Mutating a nanobody against zebrafish Lrrc39

The target is leucine-rich repeat-containing protein 39 (lrrc39) from Danio rerio: MTGVTVCCGTVNSIKALWETRIKKTKDDLKKEKEQKDRRAVGRLTGAWEDRIILAKLKEKIVTEEGRVILRIEKEEWKTLPPALVQLSQIQEWQLHRIGLQRIPRFISSFQSLIVLDLSRNSVTEIPKEIGKLTRLRELLLSYNRVSYVPEELGCCENLEKLELAMNRDLDELPTQLSNLKKLSHLDLSMNQFTTIPDCVVNLPSLEWLDMGSNILETLPDNIHRMEKLHTLWLPRNELEYLPDNISRMKSLDTLVLSKNKLRDIPPLMEGMSNLRFVNFRDNPLTYDVTLPDLNEDVEEEENDREMFGREFMNFYIQEARKRGSQNFTSVLNVMLEGVSETA

Our starting nanobody, numbered sequentially along its chain, is: EVQVVESGGGLVQPGGSLRLSCAASGDSVSSNSYAMAWYRQAPGNQHERVAIITSGGSTNYPDSVKGRFTISRDNAKNTGYLQMNSLKSEDTAVYYCAARYWGEGYRPEYDYWGQGTQVTVSS

A model of the two together, with the target as the first chain:
């Protein structure tokens, strides 16, 4: 390093470049050695061990309704052995509570895979190879440690269900998720989302969305673009307002907003003809409203629709409209009387 | 179990800047699996969240402060910061730091609040 300058970052920059190059070379050599060592063990001892592991895995295969399923539950498999690729015809992985730490990169060999259920494991990463699974319909990763979703998930063109509940550091999604034209069911509950991502709003086929127990303060003004959404779960957030455009969600049948910070209900929601189940429980609504004793006249229907239903919502809106008018009139009367009384 | 302490408040002229600090301490802060937020309350008003930063670094701001306030965190020090620029008289309030943690397994989220630090913007 004949041009090295003692007093400046030029020396540090050159050292950093050399250290990076050296590290990269060492990592490459380590990878080559590990590959060679595995081949040697495979030829001398691993073939016998692979047959044992493969026989063990074959015992976990079941056939139900014409589907070939790998089912492992409550048995420790922190990693999956490469021998598994010899069973690439498997159509479902049902691997629950096995302590799995990674989805193997060889997942791409499972081209027949329709369901990948890895719920309640320790998975930290979804590999980009997930995008090779073009027949995949369901990806279930709830109760894991995923903090990042790769853009390649948008290549799973047949994906219909995605569950990522309780991946407690998850706070964003790649924009390419909107490429999932068949995605109808999305569970993002119990994460750290501060907003509904634009890619979710742009999902053309979404019918069911759960974003409960996140950190949502507002909903996007364009929420009505989710034209097929019939079920929206938003309990236990920090919502203070609903956008007026929520009333334009014509397919919405079920809306759960319990345990938020809502002060009012948008009056235009009165016209939402498909909304059958709505829950405003545990919100600091401005007016305290109790439904009249209609329960005694229609007991079975009210038992099925108890609490804060559509009837409560409409009654609240009507009472808020009445009390707003009465309060304005009362304030005006006091002001007129106060002009004659105050001095 | 977790404690948060704010600092950096004070008196500043309109157009000025302040940097608030929020130091978190306790056993669970080492996990870095928490969101940090700043709230403010002026007399007669409700608490308003003015910034939040997630464990993954995503941030969100209301329109009233967007572009003027910046939240950041230093996970090595378990400390968050609120940089407040172009301060206006309506920014006068007590500012509170809050931390929200997700426990092990399926648990309700919970918040820890600081004592608050006064910010006053006046000539």
């Amino acid at each position: 390093m004949t041009g090295v300058t003692v007093c400046c970052g030029t020396v540090n920059s050159i050292k950093a470049l050399w250290e990076t190059r050296i590290k990269k070379t060492k990592d490459d050599l380590k990878k080559e050695k590990e590959q060679k060592d595995r081949r040697a063990v495979g030829r001398l001892t691993g073939a016998w061990e692979d047959r044992i592991i493969l026989a063990k895995l074959k015992e976990k295969i079941v056939t139900e309704e014409g589907r070939v399923i790998l089912r492992i539950e409550k048995e420790e498999w922190k990693t999956l052995p490469p021998a598994l690729v010899q069973l690439s015809q498997i159509q479902e992985w049902q691997l629950h509570r096995i302590g799995l730490q990674r989805i193997p990169r060889f997942i791409s060999s499972f081209q027949s895979l329709i369901v990948l259920d890895l719920s309640r494991n320790s998975v930290t990463e979804i590999p980009k190879e997930i995008g090779k699974l073009t027949r995949l319909r369901e990806l279930l990763l709830s109760y894991n440690r995923v903090s990042y979703v790769p853009e390649e998930l948008g290549c799973c063109e047949n994906l219909e269900k995605l569950e990522l509940a309780m991946n407690r550091d998850l706070d964003e999604l790649p924009t390419q998720l909107s490429n999932l034209k068949k995605l109808s069911h999305l569970d993002l509950s119990m994460n750290q989302f501060t907003t509904i991502p634009d890619c979710v709003v742009n999902l053309p086929s979404l019918e069911w969305l759960d974003m409960g127990s996140n950190i949502l303060e507002t909903l996007p003004d364009n929420i009505h673009r989710m034209e097929k959404l019939h079920t929206l779960w938003l309990p236990r957030n920090e919502l203070e307002y609903l956008p007026d455009n929520i009333s334009r969600m014509k397919s919405l049948d079920t809306l759960v907003l319990s345990k938020n910070k809502l002060r009012d209900i948008p009056p235009l929601m009165e016209g939402m003809s498909n909304l059958r189940f709505v829950n405003f429980r545990d919100n600091p609504l401005t007016y305290d409203v109790t439904l009249p004793d209609l329960n005694e006249d229609v007991e079975e229907e009210e038992n099925d629709r108890e609490m804060f239903g559509r009837e409560f919502m409409n009654f609240y809106i009507q009472e808020a409209r009445k009390r707003g008018s009465q309060n304005f009139t009362s304030v005006l009367n006091v002001m007129l009387e106060g002009v004659s009384e105050t001095a | 179990e977790v404690q948060v302490v704010e600092s950096g408040g004070g008196l500043v002229q309109p157009g000025g800047s302040l940097r608030l600090s929020c130091a978190a301490s306790g056993d669970s802060v080492s996990s870095n699996s928490y969101a940090m937020a700043w709230y403010r309350q002026a007399p007669g008003n409700q608490h308003e969240r003015v910034a939040i930063i997630t464990s993954g670094g995503s941030t969100n701001y209301p329109d009233s402060v967007k572009g003027r306030f910046t939240i950041s965190r230093d996970n090595a020090k378990n400390t968050g910061y609120l940089q407040m620029n172009s301060l206006k008289s309506e920014d006068t309030a007590v500012y509170y730091c809050a931390a929200r943690y997700w426990g092990e397994g399926y648990r309700p989220e919970y918040d820890y609040w600081g004592q608050g630090t006064q910010v006053t913007v006046s000539s």

Every structure and every effect on binding that we discuss is a computational prediction, not a measurement.

1. We begin with Y34E and A35T in CDR1 and N60S in CDR2. Binder Y34 and A35 graze target Q192 and I215, and N60 grazes target T194. Modeled together, the mutations appear to impair binding severely. The mutant has no reliable placement on the target, so we cannot read its contacts or blame any one change. The starting design remains our template.

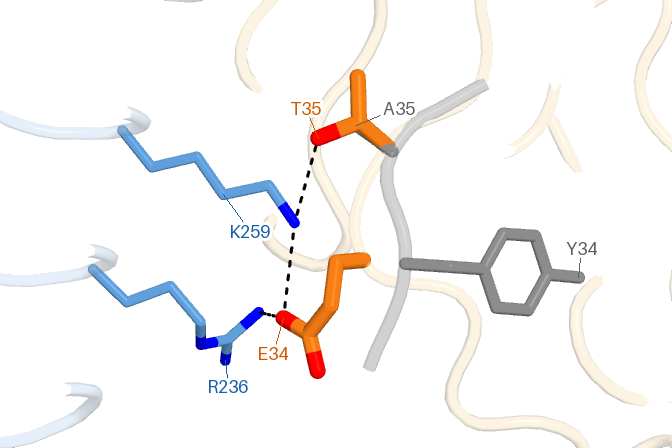
Y34E and A35T near target R236 and K259, with the old binder laid onto the new pose, old side chains gray, new ones orange and target residues blue. The close-ups each come from a single predicted structure, whose polar contacts are dashed; the text goes by what most predictions agree on, which may be fewer bonds.

2. Next come D27F, S28T, V29F and N32G, at CDR1 positions with no lasting target contact. The predicted result is a gain in binding, and this mutant becomes the template. The new residues also stay off the target, but binder S33 now rests against target R168, and binder W102 packs against target N191 and hydrogen-bonds to its backbone. The mutations may act indirectly, by reshaping CDR1, and we cannot divide the credit.

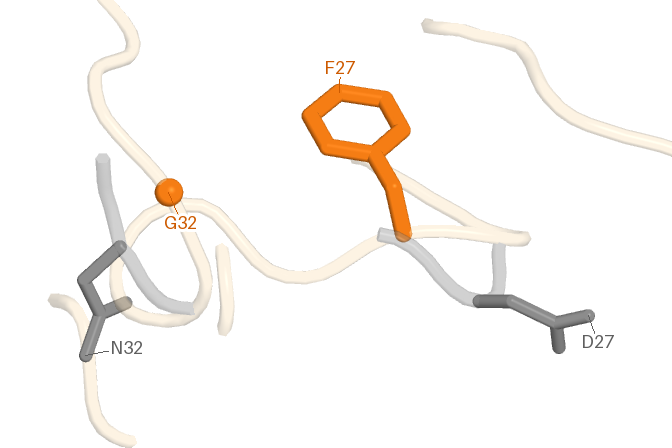
N32G and D27F, with the old binder laid onto the new pose and no target residue close enough to draw.

3. Now take S31R and G32Y in CDR1, with G103Y in CDR3. Of the old residues, only G103 reaches the target, brushing M166 and R168. This combination likely disfavors complex formation. Y103 only skims target R168, and although binder R107 gains packing against target M190, W102 loses its hydrogen bond to target N191. Perhaps the bulky ring disturbs the loop beside W102.

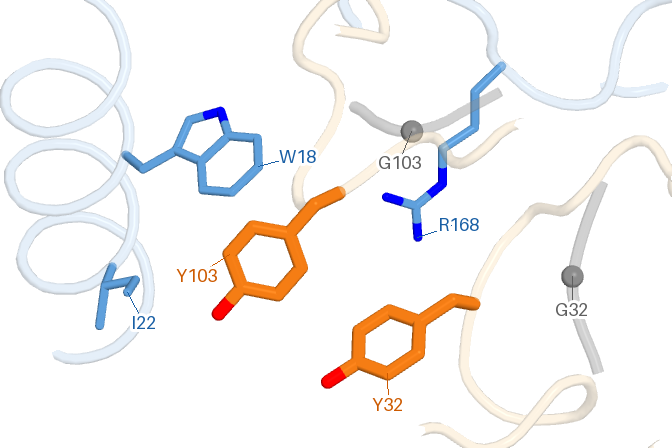
G103Y and G32Y, with target W18, I22 and R168.

4. We repeat S31R and G32Y, this time with G103T at the glycine bordering target M166 and R168. Engineered into the template, these mutations loosen predicted binding. R31 and T103 make only glancing contact with target R168, and the bond from W102 to target N191 is again missing. A smaller side chain at 103 thus brings no rescue, though the CDR1 pair could also be responsible.

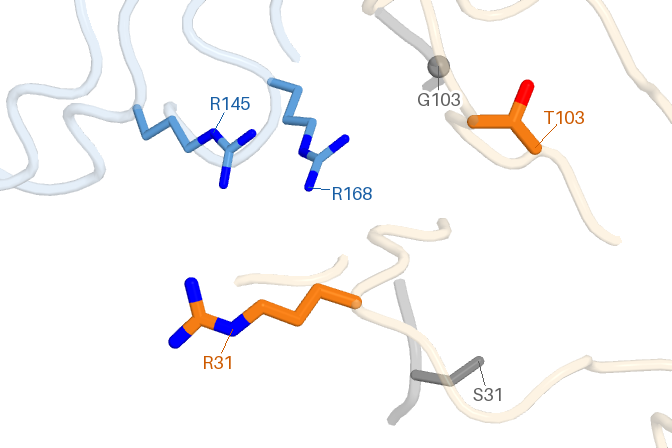
G103T and S31R, with target R145 and R168.

5. Here S31R and G32Y come with G56K, at a CDR2 glycine that just reaches target D171. In the model this appears to enhance binding, and all three mutations enter the template. The pose shifts, and K56 forms salt bridges with target D171 and E172, hydrogen-bonds to the backbone of target S147, and lies against S147, D169 and D171. A long, positive side chain suits this acidic patch and probably explains the gain, since R31 and Y32 find no steady partner. The gain comes even though W102 loses its bond to target N191 and binder D111 approaches the like charge of target E238.

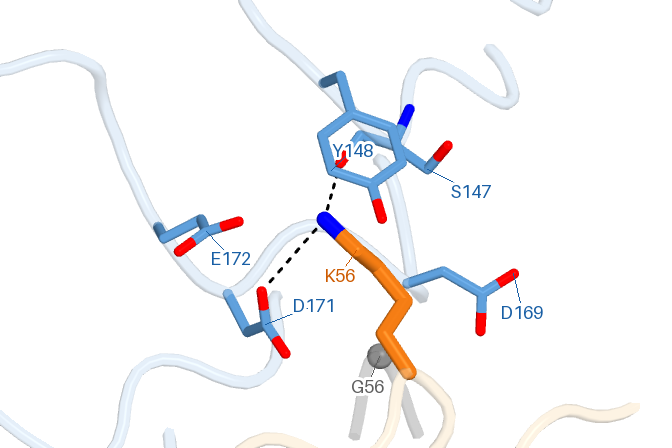
G56K among target S147, Y148, D169, D171 and E172, with the old binder laid onto the new pose.

6. Consider K56G with G105S. K56 sits in the acidic patch, while G105 in CDR3 grazes target M166. When we examine predicted binding, the result is a large loss relative to the template. The pose moves, G56 hardly reaches target D171, and S105 adds no new contact. The missing lysine interactions are the likeliest cause.

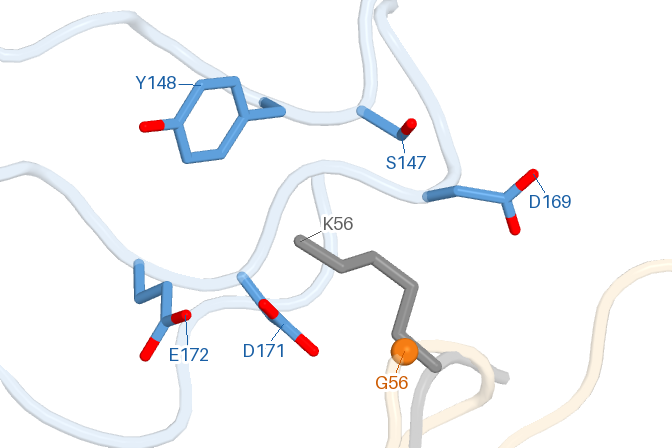
K56G, with target S147, Y148, D169, D171 and E172.

7. This mutant combines F27S and T28I, both off the interface, with K56G at the lysine that pairs with target D171 and E172. The set likely disfavors complex formation strongly. In a shifted pose, binder Y106 hydrogen-bonds to target R120, but the lysine's bridges are gone, as is packing of binder R100 against target I215. The shared K56G is the natural suspect, although the CDR1 changes may contribute.

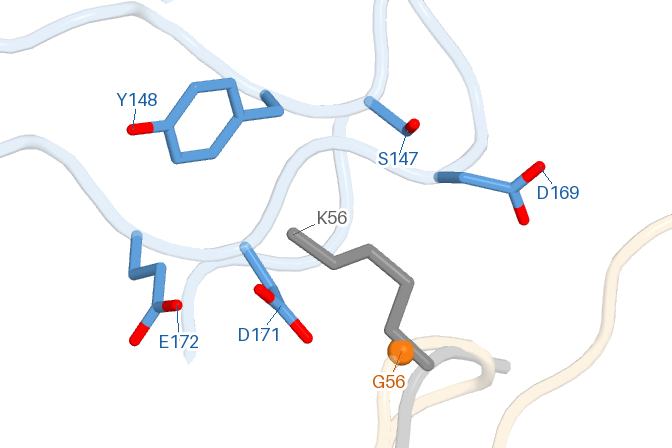
K56G beside target S147, D169, D171 and E172.

8. Now K56G, at the acidic patch, is paired with Y101V, at a CDR3 tyrosine with no steady target partner. Built into the template, the pair greatly loosens modeled binding. The pose shifts again, V101 stays off the target, and binder S55 loses a hydrogen bond to target Q192. A new bond from the G105 backbone to target R168 apparently cannot make up for the losses.

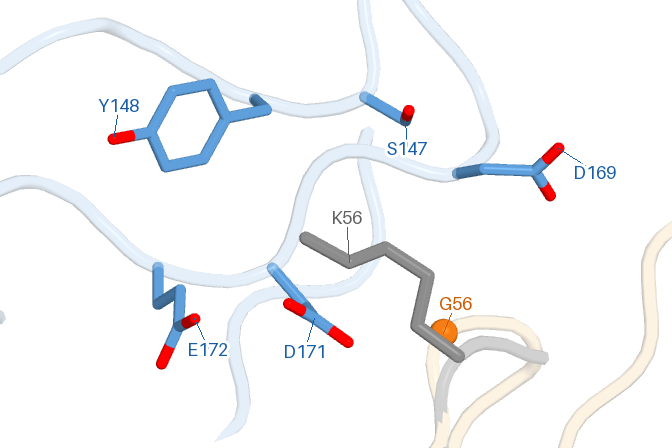
Position 56 in the K56G mutation, facing target S147, D169, D171 and E172.

9. We turn to Y32G alone, removing a CDR1 ring that has no lasting hold on the target. As modeled, it appears to enhance binding slightly, and we carry it forward. Binder S33 gains a hydrogen bond to target R168, W102 recovers its bond to target N191, and binder D111 no longer sits close to target E238. Glycine may let the neighboring residues settle more comfortably.

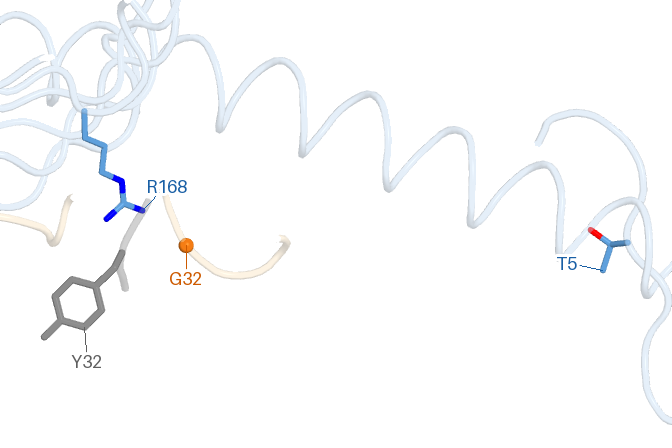
Y32G, with target T5 and R168.

10. Next are G32Y, K56G and P108S. G32 is off the target, K56 bridges to target D171, and P108 in CDR3 brushes target S213. Computed binding shows a large loss against the template. S108 has no steady contact, and although binder E109 now hydrogen-bonds to target S213, the lysine's bridge and packing against target T194 and I215 are lost. The residue at 32 matters only slightly on its own, so suspicion falls mainly on K56G.

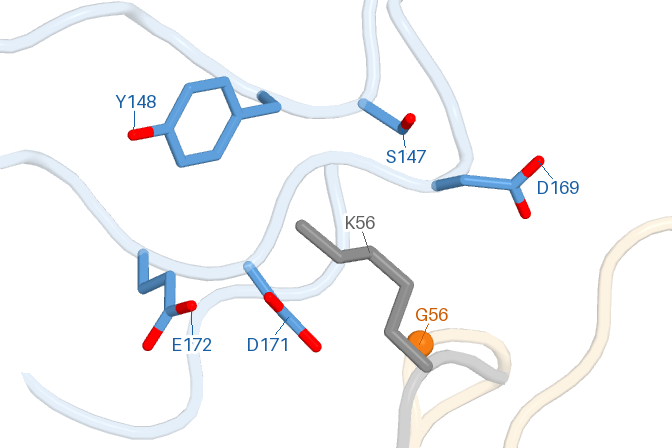
K56G, shown against target S147, Y148, D169, D171 and E172.

11. The same G32Y and K56G now accompany N60T, at an asparagine resting against target T194. Together they likely disfavor complex formation by a wide margin. T60 hydrogen-bonds to target T194, but G56 only skims the acidic patch, and W102 loses packing against target R168 and N191. A new neutral hydrogen bond seems a poor trade for the charge pairing.

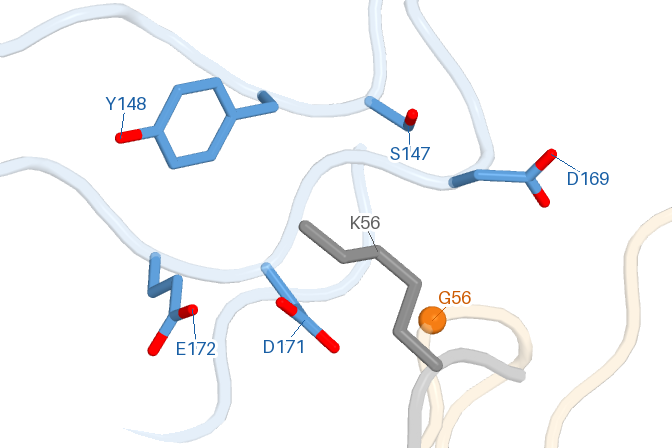
K56G and nearby target residues S147, D169, D171 and E172.

12. G103E changes only the glycine that brushes target M166 and R168. Introduced into the template, it loosens predicted binding. E103 forms no salt bridge with target R168, and binder N60 loses its packing against target T194, though hydrogen bonds appear elsewhere. Tyrosine, threonine and glutamate at 103 all occur in poorer mutants, which suggests that the loop needs glycine's small size or backbone freedom.

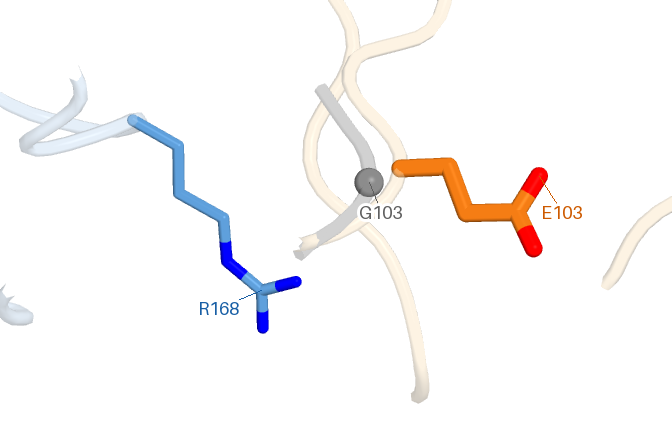
G103E, with target R168.

13. R31S restores the original serine in place of an arginine with no steady target contact. The modeled effect is a slight enhancement of binding, and this becomes the template. S31 also stays off the target, and S33 loses its hydrogen bond to target R168, so the contacts do not explain the gain. Notice that the template now differs from mutant 2 only by G56K, which isolates the lysine's benefit.

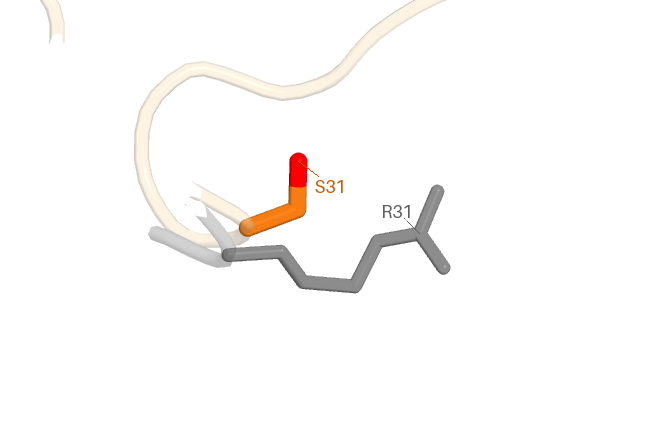
R31S, with no target residue near enough to draw.

14. We move to the framework with P62K, where the proline lightly touches target E217. Predicted binding comes out at parity with the template, which stays unchanged. K62 forms salt bridges with target E217 and E240, so the charges do match. Exposed salt bridges often barely repay the cost of shedding water and fixing a flexible side chain, and that may apply here.

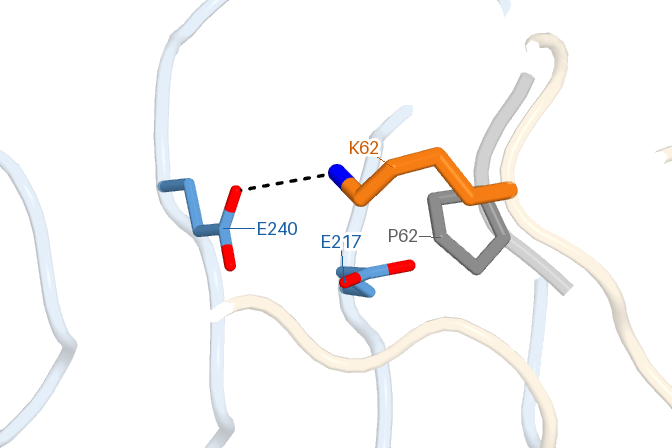
P62K, with target E217 and E240.

15. R107Y replaces a CDR3 arginine that has no regular partner on the target. It likely leaves complex formation about the same, and we do not keep it. Y107 lies against target W18, I22, T25, M190 and S213, and the CDR3 backbone gains hydrogen bonds to target R168. However, binder S33, T54 and W102 each give up an interaction, so gains and losses may cancel.

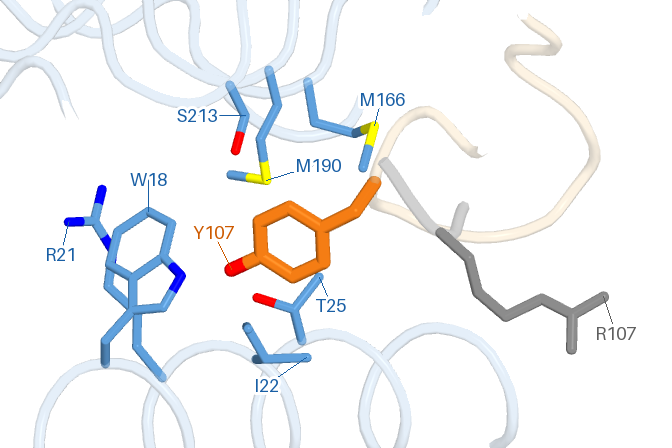
R107Y near target W18, I22, T25, M190 and S213, with the old binder laid onto the new pose.

16. Now P62K, at the proline beside target E217, joins R107W, at that unengaged arginine. Engineered into the template, the pair slightly tightens predicted binding, and both are kept. K62 again bridges to target E217 and E240, W107 packs against target S213 and R236, and binder E104 gains a salt bridge with target R145. Since P62K alone is neutral, the broad tryptophan ring probably makes the difference, by itself or together with the lysine.

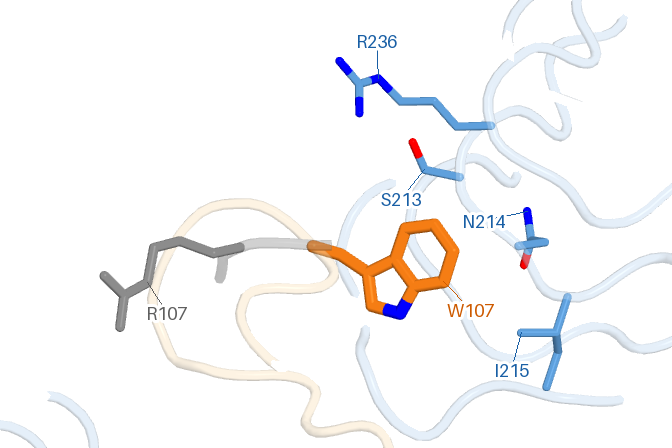
R107W near target S213, N214, I215 and R236, with the old binder laid onto the new pose.

17. W102H alters a CDR3 residue that lies against target R168, Q192 and I215 and hydrogen-bonds to the backbone of target N191. In the model it appears to leave binding essentially unaffected, and the template keeps tryptophan. H102 retains that bond and packs against target R168, M190 and N191, while binder E104 loses its bridges to target R145 and R168. Histidine also offers a flat ring with an NH donor, which may be enough here.

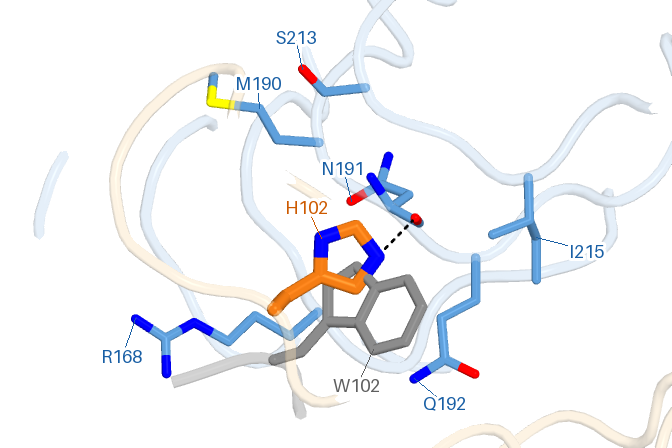
W102H, with target R168, M190, N191, Q192, S213 and I215.

18. Next door, Y101I replaces a tyrosine with no persistent target contact. We examine predicted binding and find a loss relative to the template. I101 stays off the target too, but W102 loses its bond to target N191, and E104 its bridges to target R145 and R168. Other mutants tolerate each of those losses, so the underlying cause may be that a branched aliphatic residue supports the CDR3 shape less well than the ring.

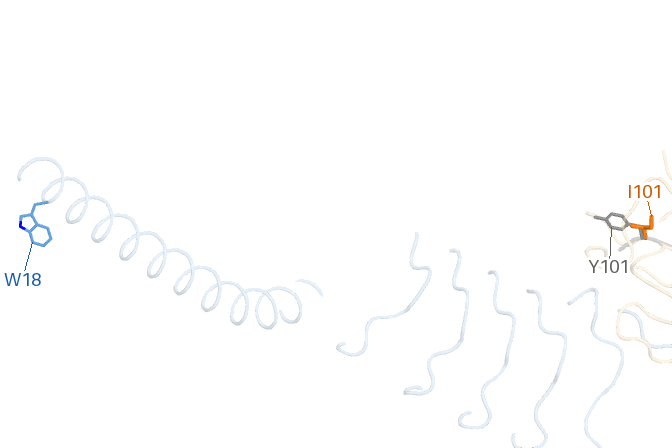
Y101I, with target W18.

19. G105Y, Y106G and W107Y rearrange the aromatic residues of CDR3. In the template, G105 grazes target M166, Y106 rests on target M190, and W107 lies against target S213 and R236. The set likely leaves complex formation much as it is, and the template stands. Y105 finds no steady partner, G106 and Y107 touch the target only lightly, and E104 loses its bridge to target R168. These thinner contacts do not explain the parity, but the segment seems tolerant.

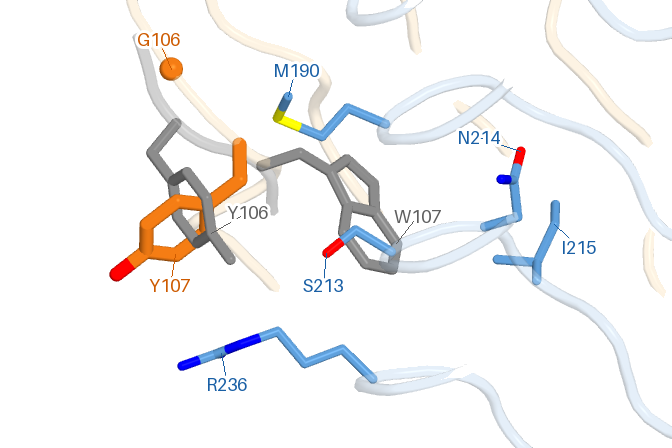
W107Y and Y106G, with target M190, S213, N214, I215 and R236.

The best design overall is mutant 16, which is predicted to bind far better than the start. It carries D27F, S28T, V29F, N32G, G56K, P62K and R107W: EVQVVESGGGLVQPGGSLRLSCAASGFTFSSGSYAMAWYRQAPGNQHERVAIITSKGSTNYKDSVKGRFTISRDNAKNTGYLQMNSLKSEDTAVYYCAARYWGEGYWPEYDYWGQGTQVTVSS

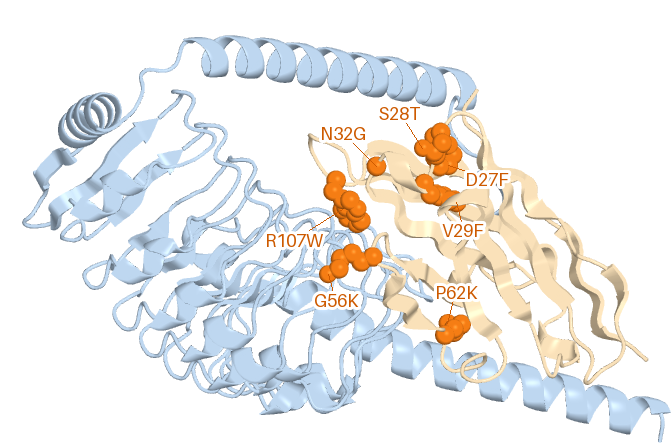
The whole final complex, with the target pale blue, the binder pale orange and side chains that differ from the start as orange spheres.

So what does this target want from a binder? Most clearly, the predictions favor a long, positive side chain at 56, with lysine reaching the acidic loop of target D169, D171 and E172. Every mutant that returns it to glycine fares far worse, whatever accompanies the change. Around it, the small hydroxyl residues S33, T54, S55 and S58 hydrogen-bond to target D169, D171 or Q192. A second acidic area, target E217, E238 and E240, meets binder Y39, R49, R100 and K62, although adding K62 alone brings no predicted gain. Binder I52 supplies nonpolar packing against target T194 and I215.

In CDR3, the predictions favor a ring with a hydrogen-bond donor at 102, either tryptophan or histidine, flanked by tyrosine at 101 and glycine at 103. Tryptophan at 107 may help a little, but positions 105 to 107 accept other arrangements. In CDR1, they favor F27, T28, F29 and G32 as a group, with slight preferences for serine over arginine at 31 and glycine over tyrosine at 32. The changes to avoid are removing K56, adding a side chain at 103, putting a branched aliphatic residue at 101, and combining Y34E, A35T and N60S.